Client: What is the target?

Consultant: It is the curli assembly protein CsgC from Aureimonas, possibly just one domain of it. The site lies mostly on neighbouring beta strands, where charged side chains sit beside a pair of glycines.

Client: The target sequence is: MRFAAASCLVGALLMGGPVHAQDAPMAIASIVVEPGAGTVRLTGRALGLSNGHVEARMMIEKSGPSGRTSTTQGGEFELSVGQDAVVATVGLSLSPGDKLDVDLVLTNGEREISRSRLNVGS

The starting binder, a nanobody, is: DVQLQASGGGSVQAGGSLRLSCVASQNLDDFFSLGWYRQVPGSQRERVALISFSNVYLAGSVEGRFTISRDNAKNSIYLQMNNLKPEDSAVYYCRAKGDRDYWGQGTQVTVSS

Predicted complex (target, then binder):
């Protein structure tokens, strides 16, 4: 009886099975939008799912009839499980015809943990 | 090129206070994170305090005793250290994180029993 070879799934590398623990992300990114009179307030948030160090960057591009503006805000944070932290807040004027692209990225070292994106006026 | 100049270290008796200062060569708003780290010989550099946007982090070992602050008009970051303990003895480094990490030269803090 021959189980050995087949069980090893010879076709797969050994590989033993390429096993990889892709755990749940350390944190979840979200963007909150609050409109105002001719303005908009953008709040970047990070919800901690495990304790750890998180770098946040919120990249904002606004373009309209009179030109284009680029802004980046963020920081470094030590998050706890269940903590919902504000990681960026930006207020902008926003007129009819303006296009707004917002990208919030959370990282740990070189690894992207979570991303949230918002587009307005396209 | 960004330069950070740290100062304010020294020797103090346990229970004493020191205020560390770090002057940046450019506006502090150019950085995503500002902070203080410390290191004793033979150990890894330890994160002591961070200020990012409006959020402040303090290591548990210094919470309630240390305060981080900034003065944008002077391009300066401060660490107020109260009720110092011998285990706080270390070289303290300021750090500004932007597109790269920028570090001050360090300032020695020595706390004697």
């Amino acid at each position: 009886m021959r189980f050995a070879a087949a069980s090893c799934l010879v076709g797969a590398l050994l590989m033993g099975g390429p096993v990889h623990a892709q755990d749940a992300p350390m944190a979840i990114a979200s963007i909150v939008v609050e409109p105002g009179a001719g303005t908009v307030r953008l709040t970047g948030r990070a919800l901690g799912l495990s304790n750890g160090h998180v770098e946040a960057r919120m990249m904002i591009e606004k373009s309209g009839p009179s030109g284009r503006t680029s802004t980046t805000q963020g920081g470094e944070f030590e998050l706890s499980v269940g903590q919902d932290a504000v990681v960026a807040t930006v207020g902008l004027s926003l007129s009819p015809g303006d296009k707004l692209d917002v990208d919030l990225v959370l990282t740990n070292g070189e690894r992207e943990i979570s991303r949230s994106r918002l587009n307005v006026g396209s | 090129d960004v330069q950070l100049q740290a100062s304010g270290g020294g020797s103090v008796q346990a229970g004493g206070s020191l205020r560390l200062s770090c002057v940046a060569s450019q506006n502090l708003d150019d950085f995503f994170s500002l902070g203080w780290y410390r290191q004793v010989p033979g150990s890894q550099r330890e994160r002591v305090a961070l200020i990012s946007f409006s959020n402040v982090y303090l290591a548990g070992s210094v919470e309630g005793r240390f305060t981080i602050s900034r003065d944008n008009a002077k391009n300066s970051i401060y660490l107020q250290m109260n009720n110092l303990k011998p285990e706080d003895s270390a070289v303290y480094y300021c750090r500004a994180k932007g597109d790269r990490d920028y570090w001050g030269q360090g300032t020695q803090v020595t706390v004697s029993s």

Consultant: Numbering runs sequentially along each chain, with no antibody scheme. All structures and binding effects here are computed by a model rather than measured. Every edit is to the binder, and each variant is built on and compared with the current lead, initially the starting design.

Client: I'm worried that arginine 95 to glutamine with glycine 98 to arginine might wreck binding. Should I be?

Consultant: Yes, binding is predicted to worsen. In the binder's CDR3, Arg95 forms a salt bridge with target Glu76, and the Gly98 backbone hydrogen-bonds to target Arg57. The variant has no reliable pose. Glutamine lacks the charge for that bridge, and the new arginine may repel Arg57.

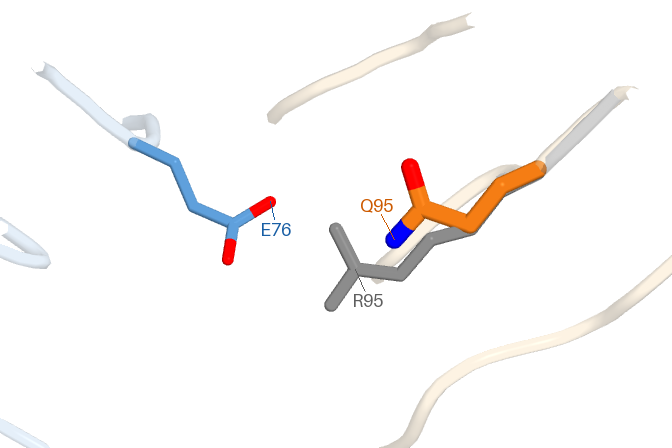
Arginine 95 to glutamine, laid onto the earlier pose near target Glu76, with the old side chain gray, the new one orange and the target blue. Here and below, any dashes link polar atoms that lie close in one sampled model; some don't hold up in repeat predictions, and the text doesn't count them.

Client: Is the effect of phenylalanine 32 to leucine with phenylalanine 53 to leucine positive, negative or null?

Consultant: Positive, in the prediction, so this becomes the current lead. In CDR1, Leu32 keeps the old ring's contacts with target Arg57 and Gly74, trading Thr72 for Gly75. In CDR2, Leu53 keeps target Gln73 but gives up Val86, Ala88 and Thr89. Smaller side chains may fit more easily, though the lost contacts leave the gain unexplained.

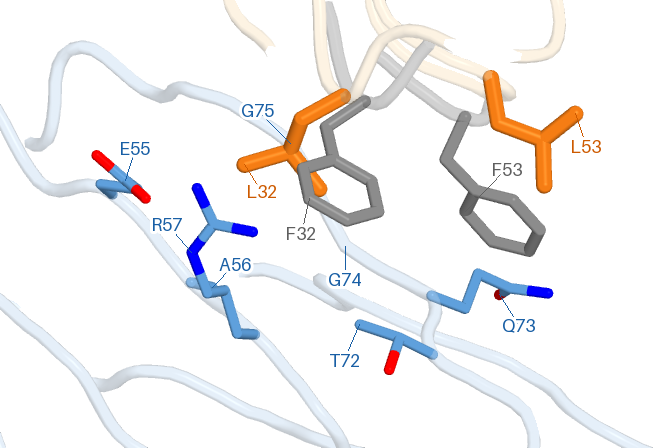
Phenylalanines 32 and 53 to leucine, with target Arg57 and Thr72 through Gly75.

Client: Any binding benefit from serine 52 to lysine with tyrosine 57 to valine?

Consultant: None; it is a large predicted liability. In CDR2, Ser52 hydrogen-bonds to the backbone of target Glu76, and Tyr57 rests against target Glu78. The model cannot place the variant with confidence. A long lysine may not fit where serine approaches the strand so closely.

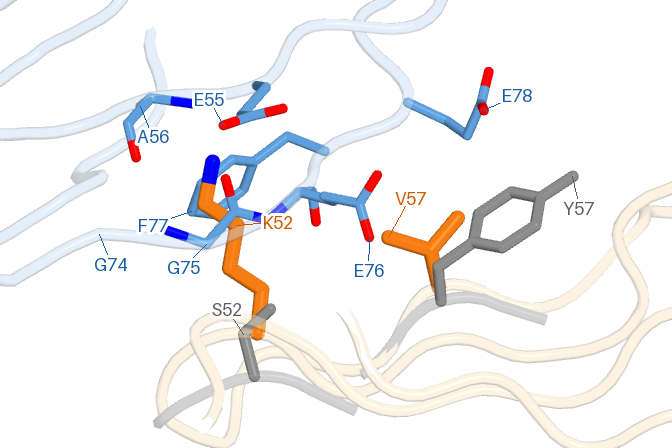
Serine 52 to lysine and tyrosine 57 to valine, laid onto the earlier pose by target Gly74 through Glu78.

Client: With arginine 95 to histidine and glycine 98 to alanine, does the binder hold the target less or more avidly?

Consultant: Far less avidly, the model predicts, and no dependable pose emerges. Histidine is short and mostly neutral, a poor substitute in the salt bridge to target Glu76. Alanine could also restrict the backbone that bonds to target Arg57.

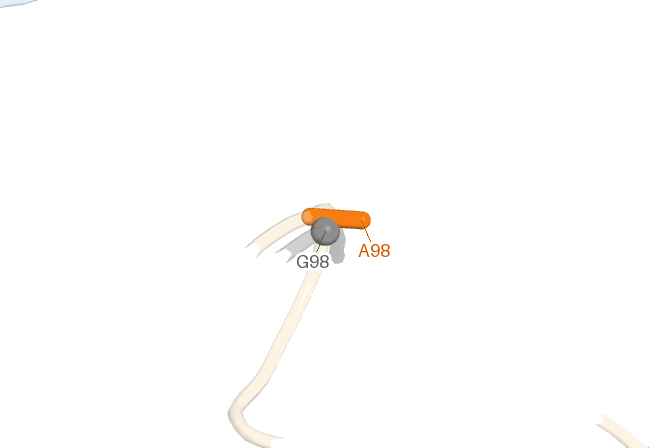
Glycine 98 to alanine, laid onto the earlier pose, with no target residue close enough to draw.

Client: Does lysine 97 to leucine with aspartate 101 to phenylalanine make the binder less sticky toward the target?

Consultant: No, it is predicted to become far stickier, and both CDR3 edits carry forward. Lys97 bridges to target Glu55 but sits near the like charge of Arg57. Leu97 instead nestles against target Glu55, Arg57, Gly75 and Glu76. Asp101 has no steady partner, whereas Phe101 lies against target Glu55 and Glu110.

The pose shifts: binder Asp99 gains a backbone hydrogen bond to target Arg57, and binder Trp103 bonds to Glu110, while binder Ser52 loses its bond. I infer that covering the carbon stems of these charged residues, while removing nearby like charges, suits this surface.

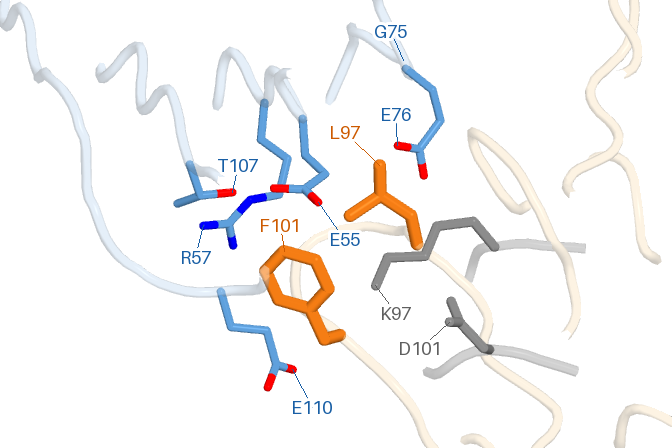
Lysine 97 to leucine and aspartate 101 to phenylalanine, with target Glu55, Arg57, Glu76 and Glu110.

Client: Should I worry that arginine 95 to isoleucine with phenylalanine 101 to leucine might wreck binding?

Consultant: Yes, predicted binding falls steeply, and the pose is uncertain. Isoleucine cannot pair with the charge of target Glu76, and leucine offers less surface than the ring lying on target Glu55 and Glu110. Either loss could be responsible.

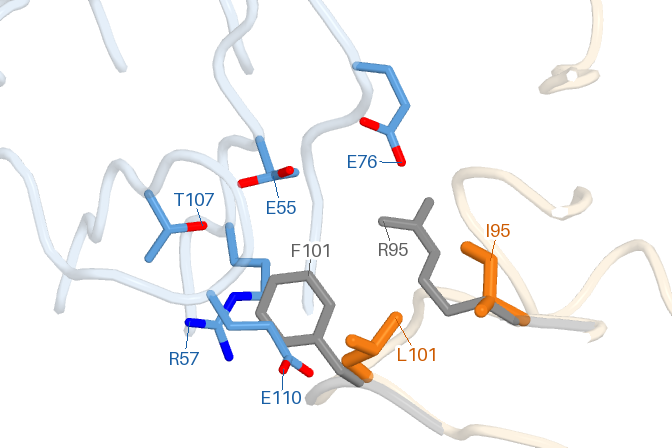
Arginine 95 to isoleucine and phenylalanine 101 to leucine, laid onto the earlier pose by target Glu55, Glu76 and Glu110.

Client: Is leucine 32 to proline with phenylalanine 101 to proline positive, negative or null for affinity?

Consultant: Strongly negative, as modelled, with no trustworthy pose. Leu32 covers target Gln73 through Gly75, and Phe101 covers target Glu55 and Glu110. Proline reaches less far and constrains the backbone, so both loops may lose their fit.

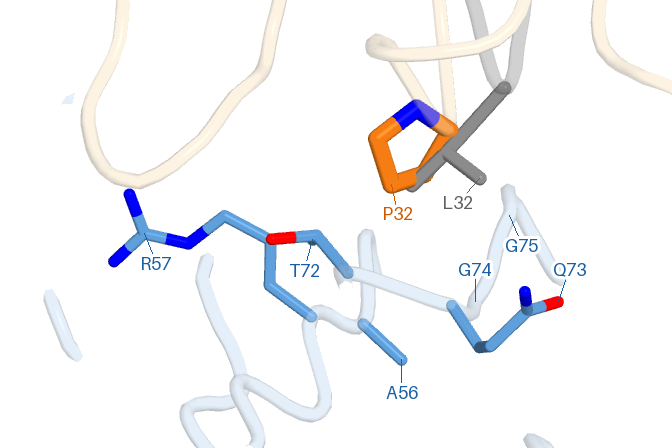
Leucine 32 to proline, with target Arg57 and Thr72 through Gly75.

Client: Does binding benefit from leucine 97 to arginine with phenylalanine 101 to arginine?

Consultant: No, the computed penalty is large. Both original side chains touch target glutamates, so positive charges might look attractive, yet the variant finds no convincing pose. Target Arg57 lies among those glutamates and may repel the arginines, which also displace two hydrophobic contacts.

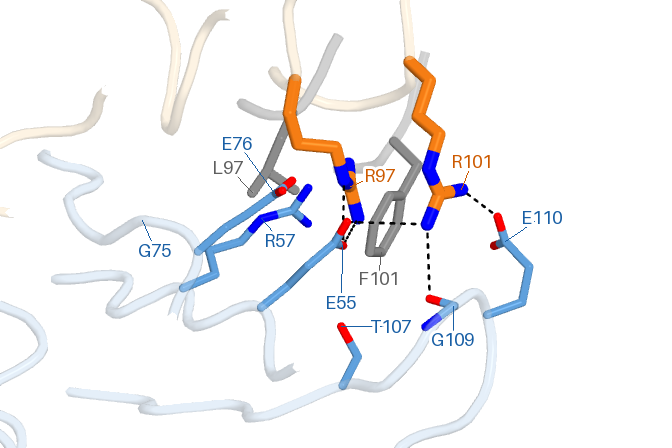
Leucine 97 and phenylalanine 101 to arginine, with target Glu55, Arg57, Glu76 and Glu110.

Client: Does aspartate 29 to serine with tyrosine 57 to serine bind less or more avidly than the current lead?

Consultant: More avidly, by prediction, and it takes over as the current lead. Position 29, in CDR1, has no steady target contact before or after. Binder Tyr57 only grazes target Glu78, and serine makes no lasting contact. The contacts don't explain the gain, though shedding a negative charge might help against an acidic site.

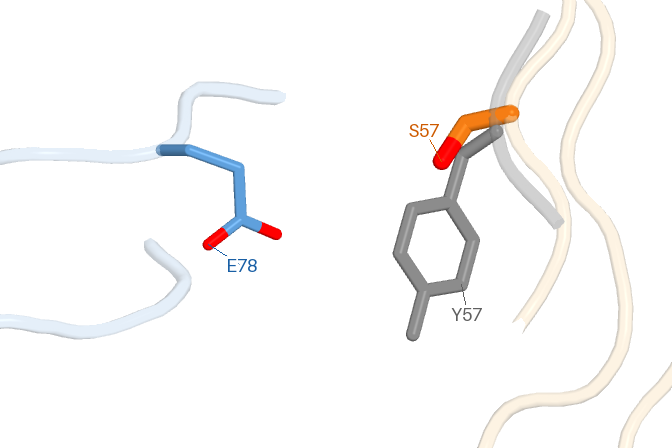
Tyrosine 57 to serine, with target Glu78.

Client: With leucine 50 to valine and arginine 95 to isoleucine, does the binder become less sticky?

Consultant: Yes, much less sticky in the model, which settles on no clear pose. Leu50, in CDR2, presses against target Glu76 while Arg95 pairs with its charge. Shortening one and neutralizing the other probably undermines the hold on that glutamate from two sides.

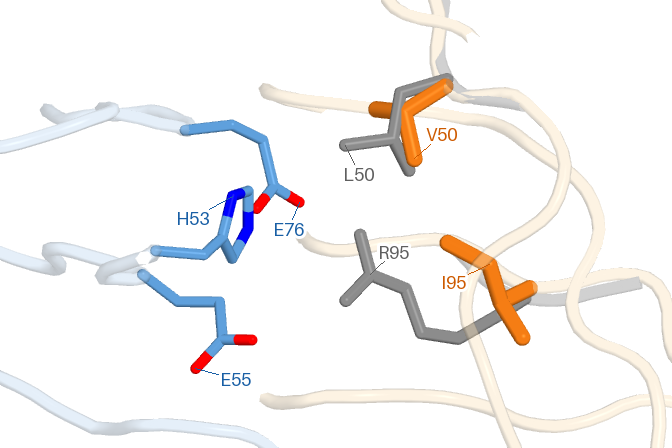
Leucine 50 to valine and arginine 95 to isoleucine, laid onto the earlier pose by target His53, Glu55 and Glu76.

Client: Could arginine 95 to alanine with aspartate 99 to glutamate wreck binding?

Consultant: Yes, binding is expected to worsen greatly, and the pose is unresolved. Asp99 bonds to target Arg57 through its backbone, which glutamate could also do. I therefore suspect alanine's loss of the bridge to target Glu76, though the edits aren't separated.

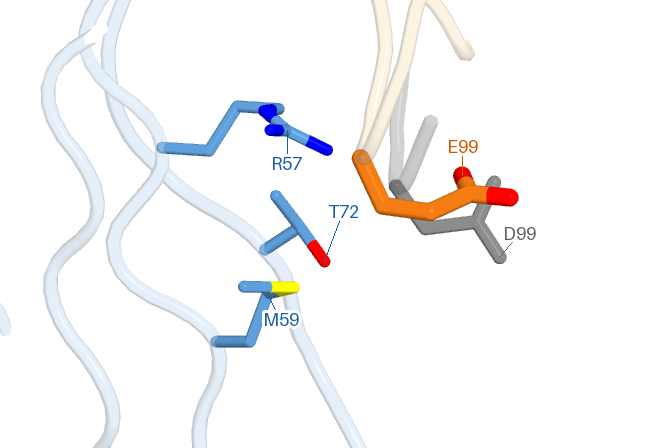
Aspartate 99 to glutamate, laid onto the earlier pose by target Arg57, Met59 and Thr72.

Client: Is the effect of serine 33 to proline with leucine 97 to proline positive, negative or null?

Consultant: Negative, by a wide predicted margin, with no credible pose. Ser33, in CDR1, hydrogen-bonds to target Glu76, and Leu97 spans target Glu55, Arg57, Gly75 and Glu76. Proline cannot donate a hydrogen bond or match leucine's reach, and may distort either loop.

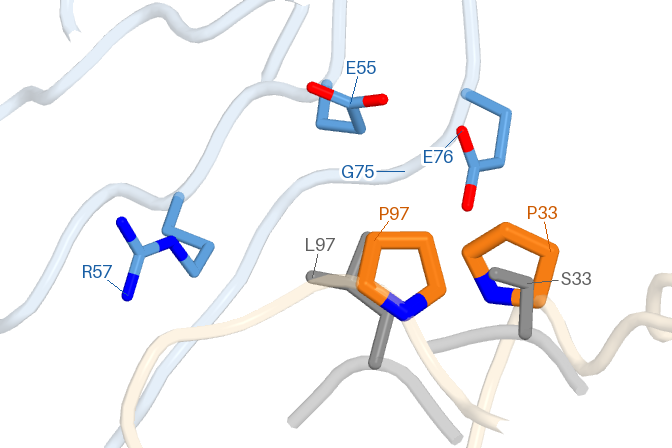
Serine 33 and leucine 97 to proline, laid onto the earlier pose by target Glu55, Arg57, Gly75 and Glu76.

Client: Any gain from leucine 97 to histidine with aspartate 99 to methionine?

Consultant: None; it is a predicted liability. His97 still touches target Glu55, but loses Gly75 and replaces leucine's packing on Arg57 and Glu76 with hydrogen bonds. Met99 keeps the backbone bond to target Arg57, and binder Arg95 adds a bridge to Glu55. Polar contacts may not repay the lost hydrophobic fit, although methionine could share the blame.

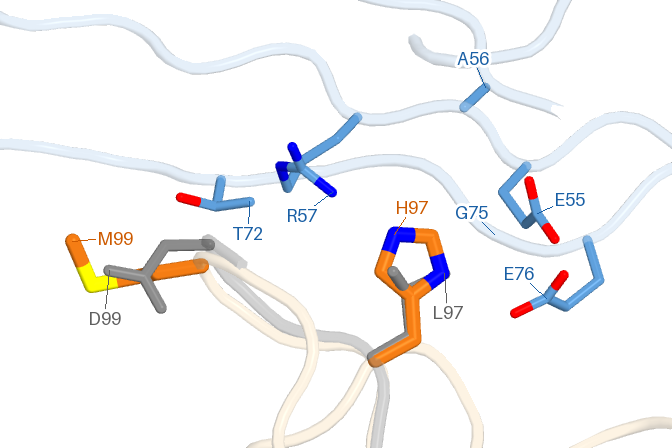
Leucine 97 to histidine and aspartate 99 to methionine, with target Glu55, Arg57, Gly75 and Glu76.

Client: Would aspartate 99 to asparagine with phenylalanine 101 to tyrosine bind less or more avidly?

Consultant: Less avidly, according to the model. Asn99 preserves the backbone bond to target Arg57. Tyr101 keeps phenylalanine's contacts with target Glu55, Arg57 and Glu110, adding hydrogen bonds to Glu55 and Thr107. These contacts don't account for the decline; burying a hydroxyl or removing a negative charge near Arg57 might.

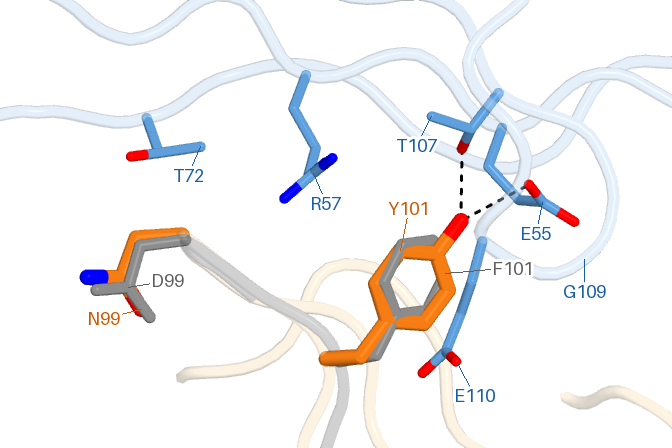
Aspartate 99 to asparagine and phenylalanine 101 to tyrosine, with target Glu55, Arg57, Thr107 and Glu110.

Client: Is the binder less sticky with leucine 32 to isoleucine and leucine 50 to arginine?

Consultant: Yes, far less, as computed. Ile32 adds target Arg57 and Gly75 to leucine's Gln73 and Gly74, and Arg50 adds a salt bridge to target Glu76. However, binder Ser33 stops packing against Glu76, and the binder's framework Arg47 loses target His53 and its bridge to Glu78. The longer, charged side chain at 50 may unsettle its neighbours.

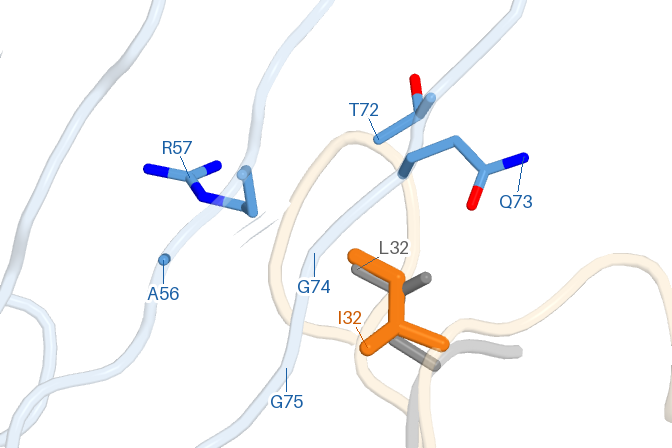
Leucine 32 to isoleucine, with target Arg57 and Thr72 through Gly75.

Client: I'm uneasy about leucine 32 to phenylalanine with leucine 50 to valine. Should I be?

Consultant: Yes, a large drop in binding is predicted. The restored Phe32 adds target Thr72 and Gly75, Val50 still touches target Glu76, and binder Arg95 gains a bridge to Glu55. No lost contact explains it, but the result fits the earlier gain when phenylalanines 32 and 53 become leucines.

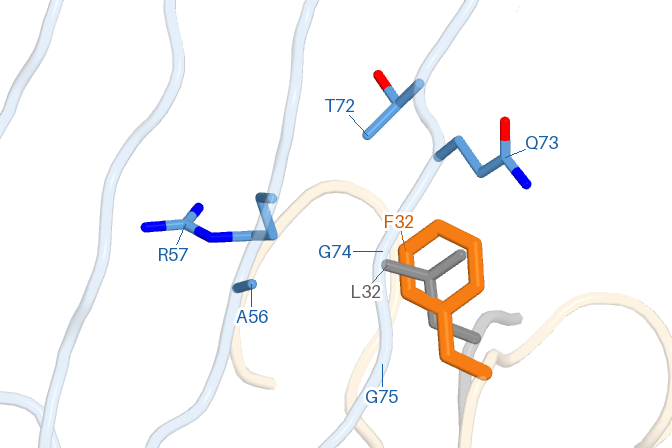
Leucine 32 to phenylalanine, with target Arg57 and Thr72 through Gly75.

Client: Positive, negative or null for leucine 97 to lysine with phenylalanine 101 to isoleucine?

Consultant: Sharply negative for predicted affinity. Lys97 regains its bridge to target Glu55 and still touches Glu76, but gives up leucine's contacts with Arg57 and Gly75. Ile101 has no steady partner. The pose shifts, restoring binder Ser52's hydrogen bond but breaking those from binder Asp99 and Trp103. This suggests that Leu97 and Phe101 together seat CDR3.

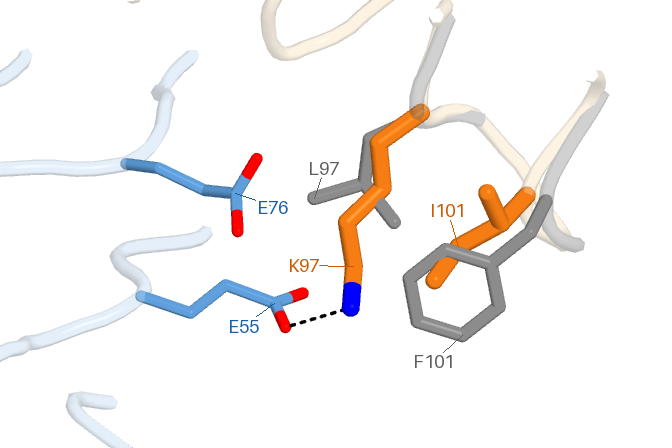
Leucine 97 to lysine and phenylalanine 101 to isoleucine, with the old binder laid onto the new pose by target Glu55 and Glu76.

Client: Is there a benefit from leucine 50 to valine with phenylalanine 101 to leucine?

Consultant: No, it is modelled as a major liability. Val50 stays against target Glu76, but Leu101 only brushes target Arg57, Thr107, Gly109 and Glu110, losing the ring's contact with Glu55. Binder Tyr37 and Arg95 gain polar contacts to Glu55, apparently without compensating. The missing ring is a plausible cause, though valine appears in other weakened variants too.

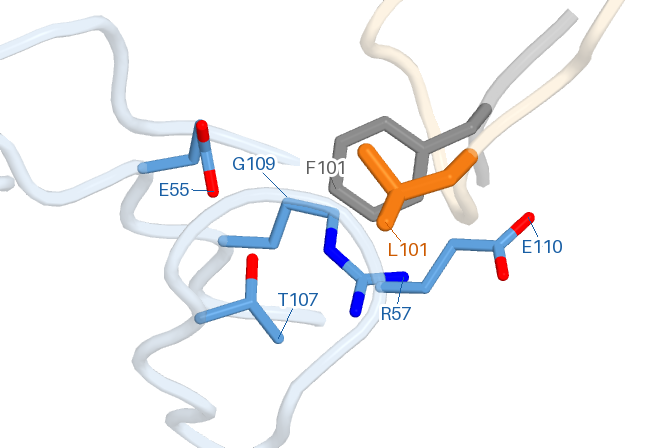
Phenylalanine 101 to leucine, with target Glu55, Arg57, Thr107, Gly109 and Glu110.

Client: And serine 33 to threonine with leucine 50 to isoleucine: less or more avid?

Consultant: Much less avid, the model suggests. Both still touch target Glu76, but Thr33 hydrogen-bonds to target Glu55 instead. Binder Arg95 likewise switches its bridge from Glu76 to Glu55, while binder Leu97 loses Glu76 and Phe101 loses Glu55. Despite a new bridge from binder Arg45 to target Glu110, branching near the backbone seems to disrupt a close fit.

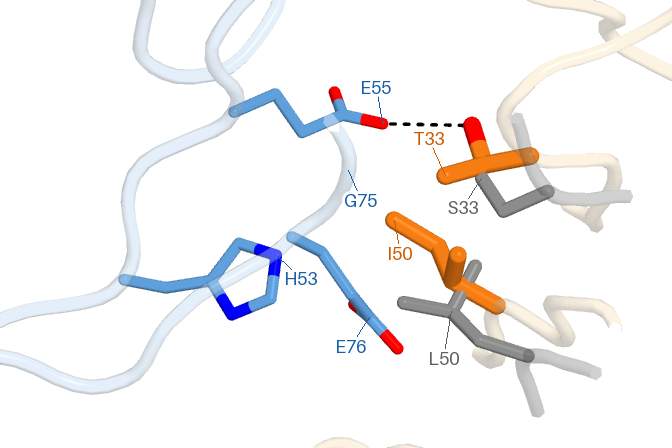
Serine 33 to threonine and leucine 50 to isoleucine, with target His53, Glu55, Gly75 and Glu76.

Client: Which design is best overall?

Consultant: The one carrying Ser29, Leu32, Leu53, Ser57, Leu97 and Phe101. It is predicted to bind far better than the start, with a confidently modelled interface.

Its sequence is: DVQLQASGGGSVQAGGSLRLSCVASQNLSDFLSLGWYRQVPGSQRERVALISLSNVSLAGSVEGRFTISRDNAKNSIYLQMNNLKPEDSAVYYCRALGDRFYWGQGTQVTVSS

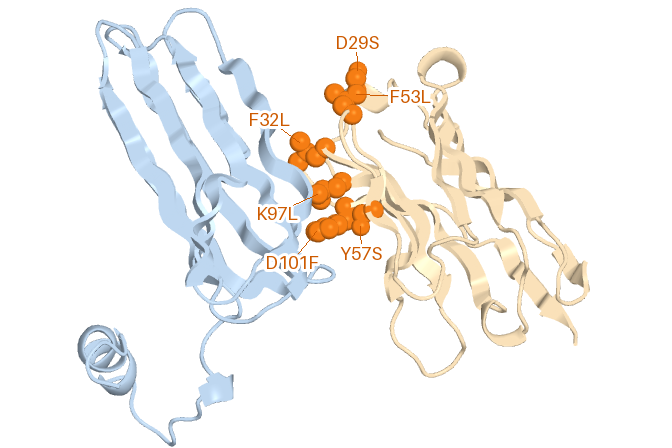
The whole final complex, with the target pale blue, the binder pale orange and the changed side chains as orange spheres.

Client: So what does this target want from a binder?

Consultant: The predictions favor surrounding target Glu76 with Arg95 for charge, a small Ser33 for a hydrogen bond, and Leu50 for packing. Beside these, they favor hydrophobic Leu97 and aromatic Phe101 across target Glu55 and Arg57, with the ring reaching Glu110. Binder Leu32 covers target Gln73 and Gly74. Around the edges, binder Arg47 pairs with target Glu78, Trp103 bonds to Glu110, and the Asp99 backbone bonds to Arg57. Binder positions 29 and 57 need no steady contact.

They disfavor replacing binder Arg95, Leu50 or Ser33, putting positive charges at 97 and 101, giving up the ring at 101, and placing proline in the contacting loops. Because edits come in pairs, each single preference is an inference. Extra hydrogen bonds and salt bridges repeatedly accompany weaker predicted binding, so preserving the fit appears to matter more than adding them.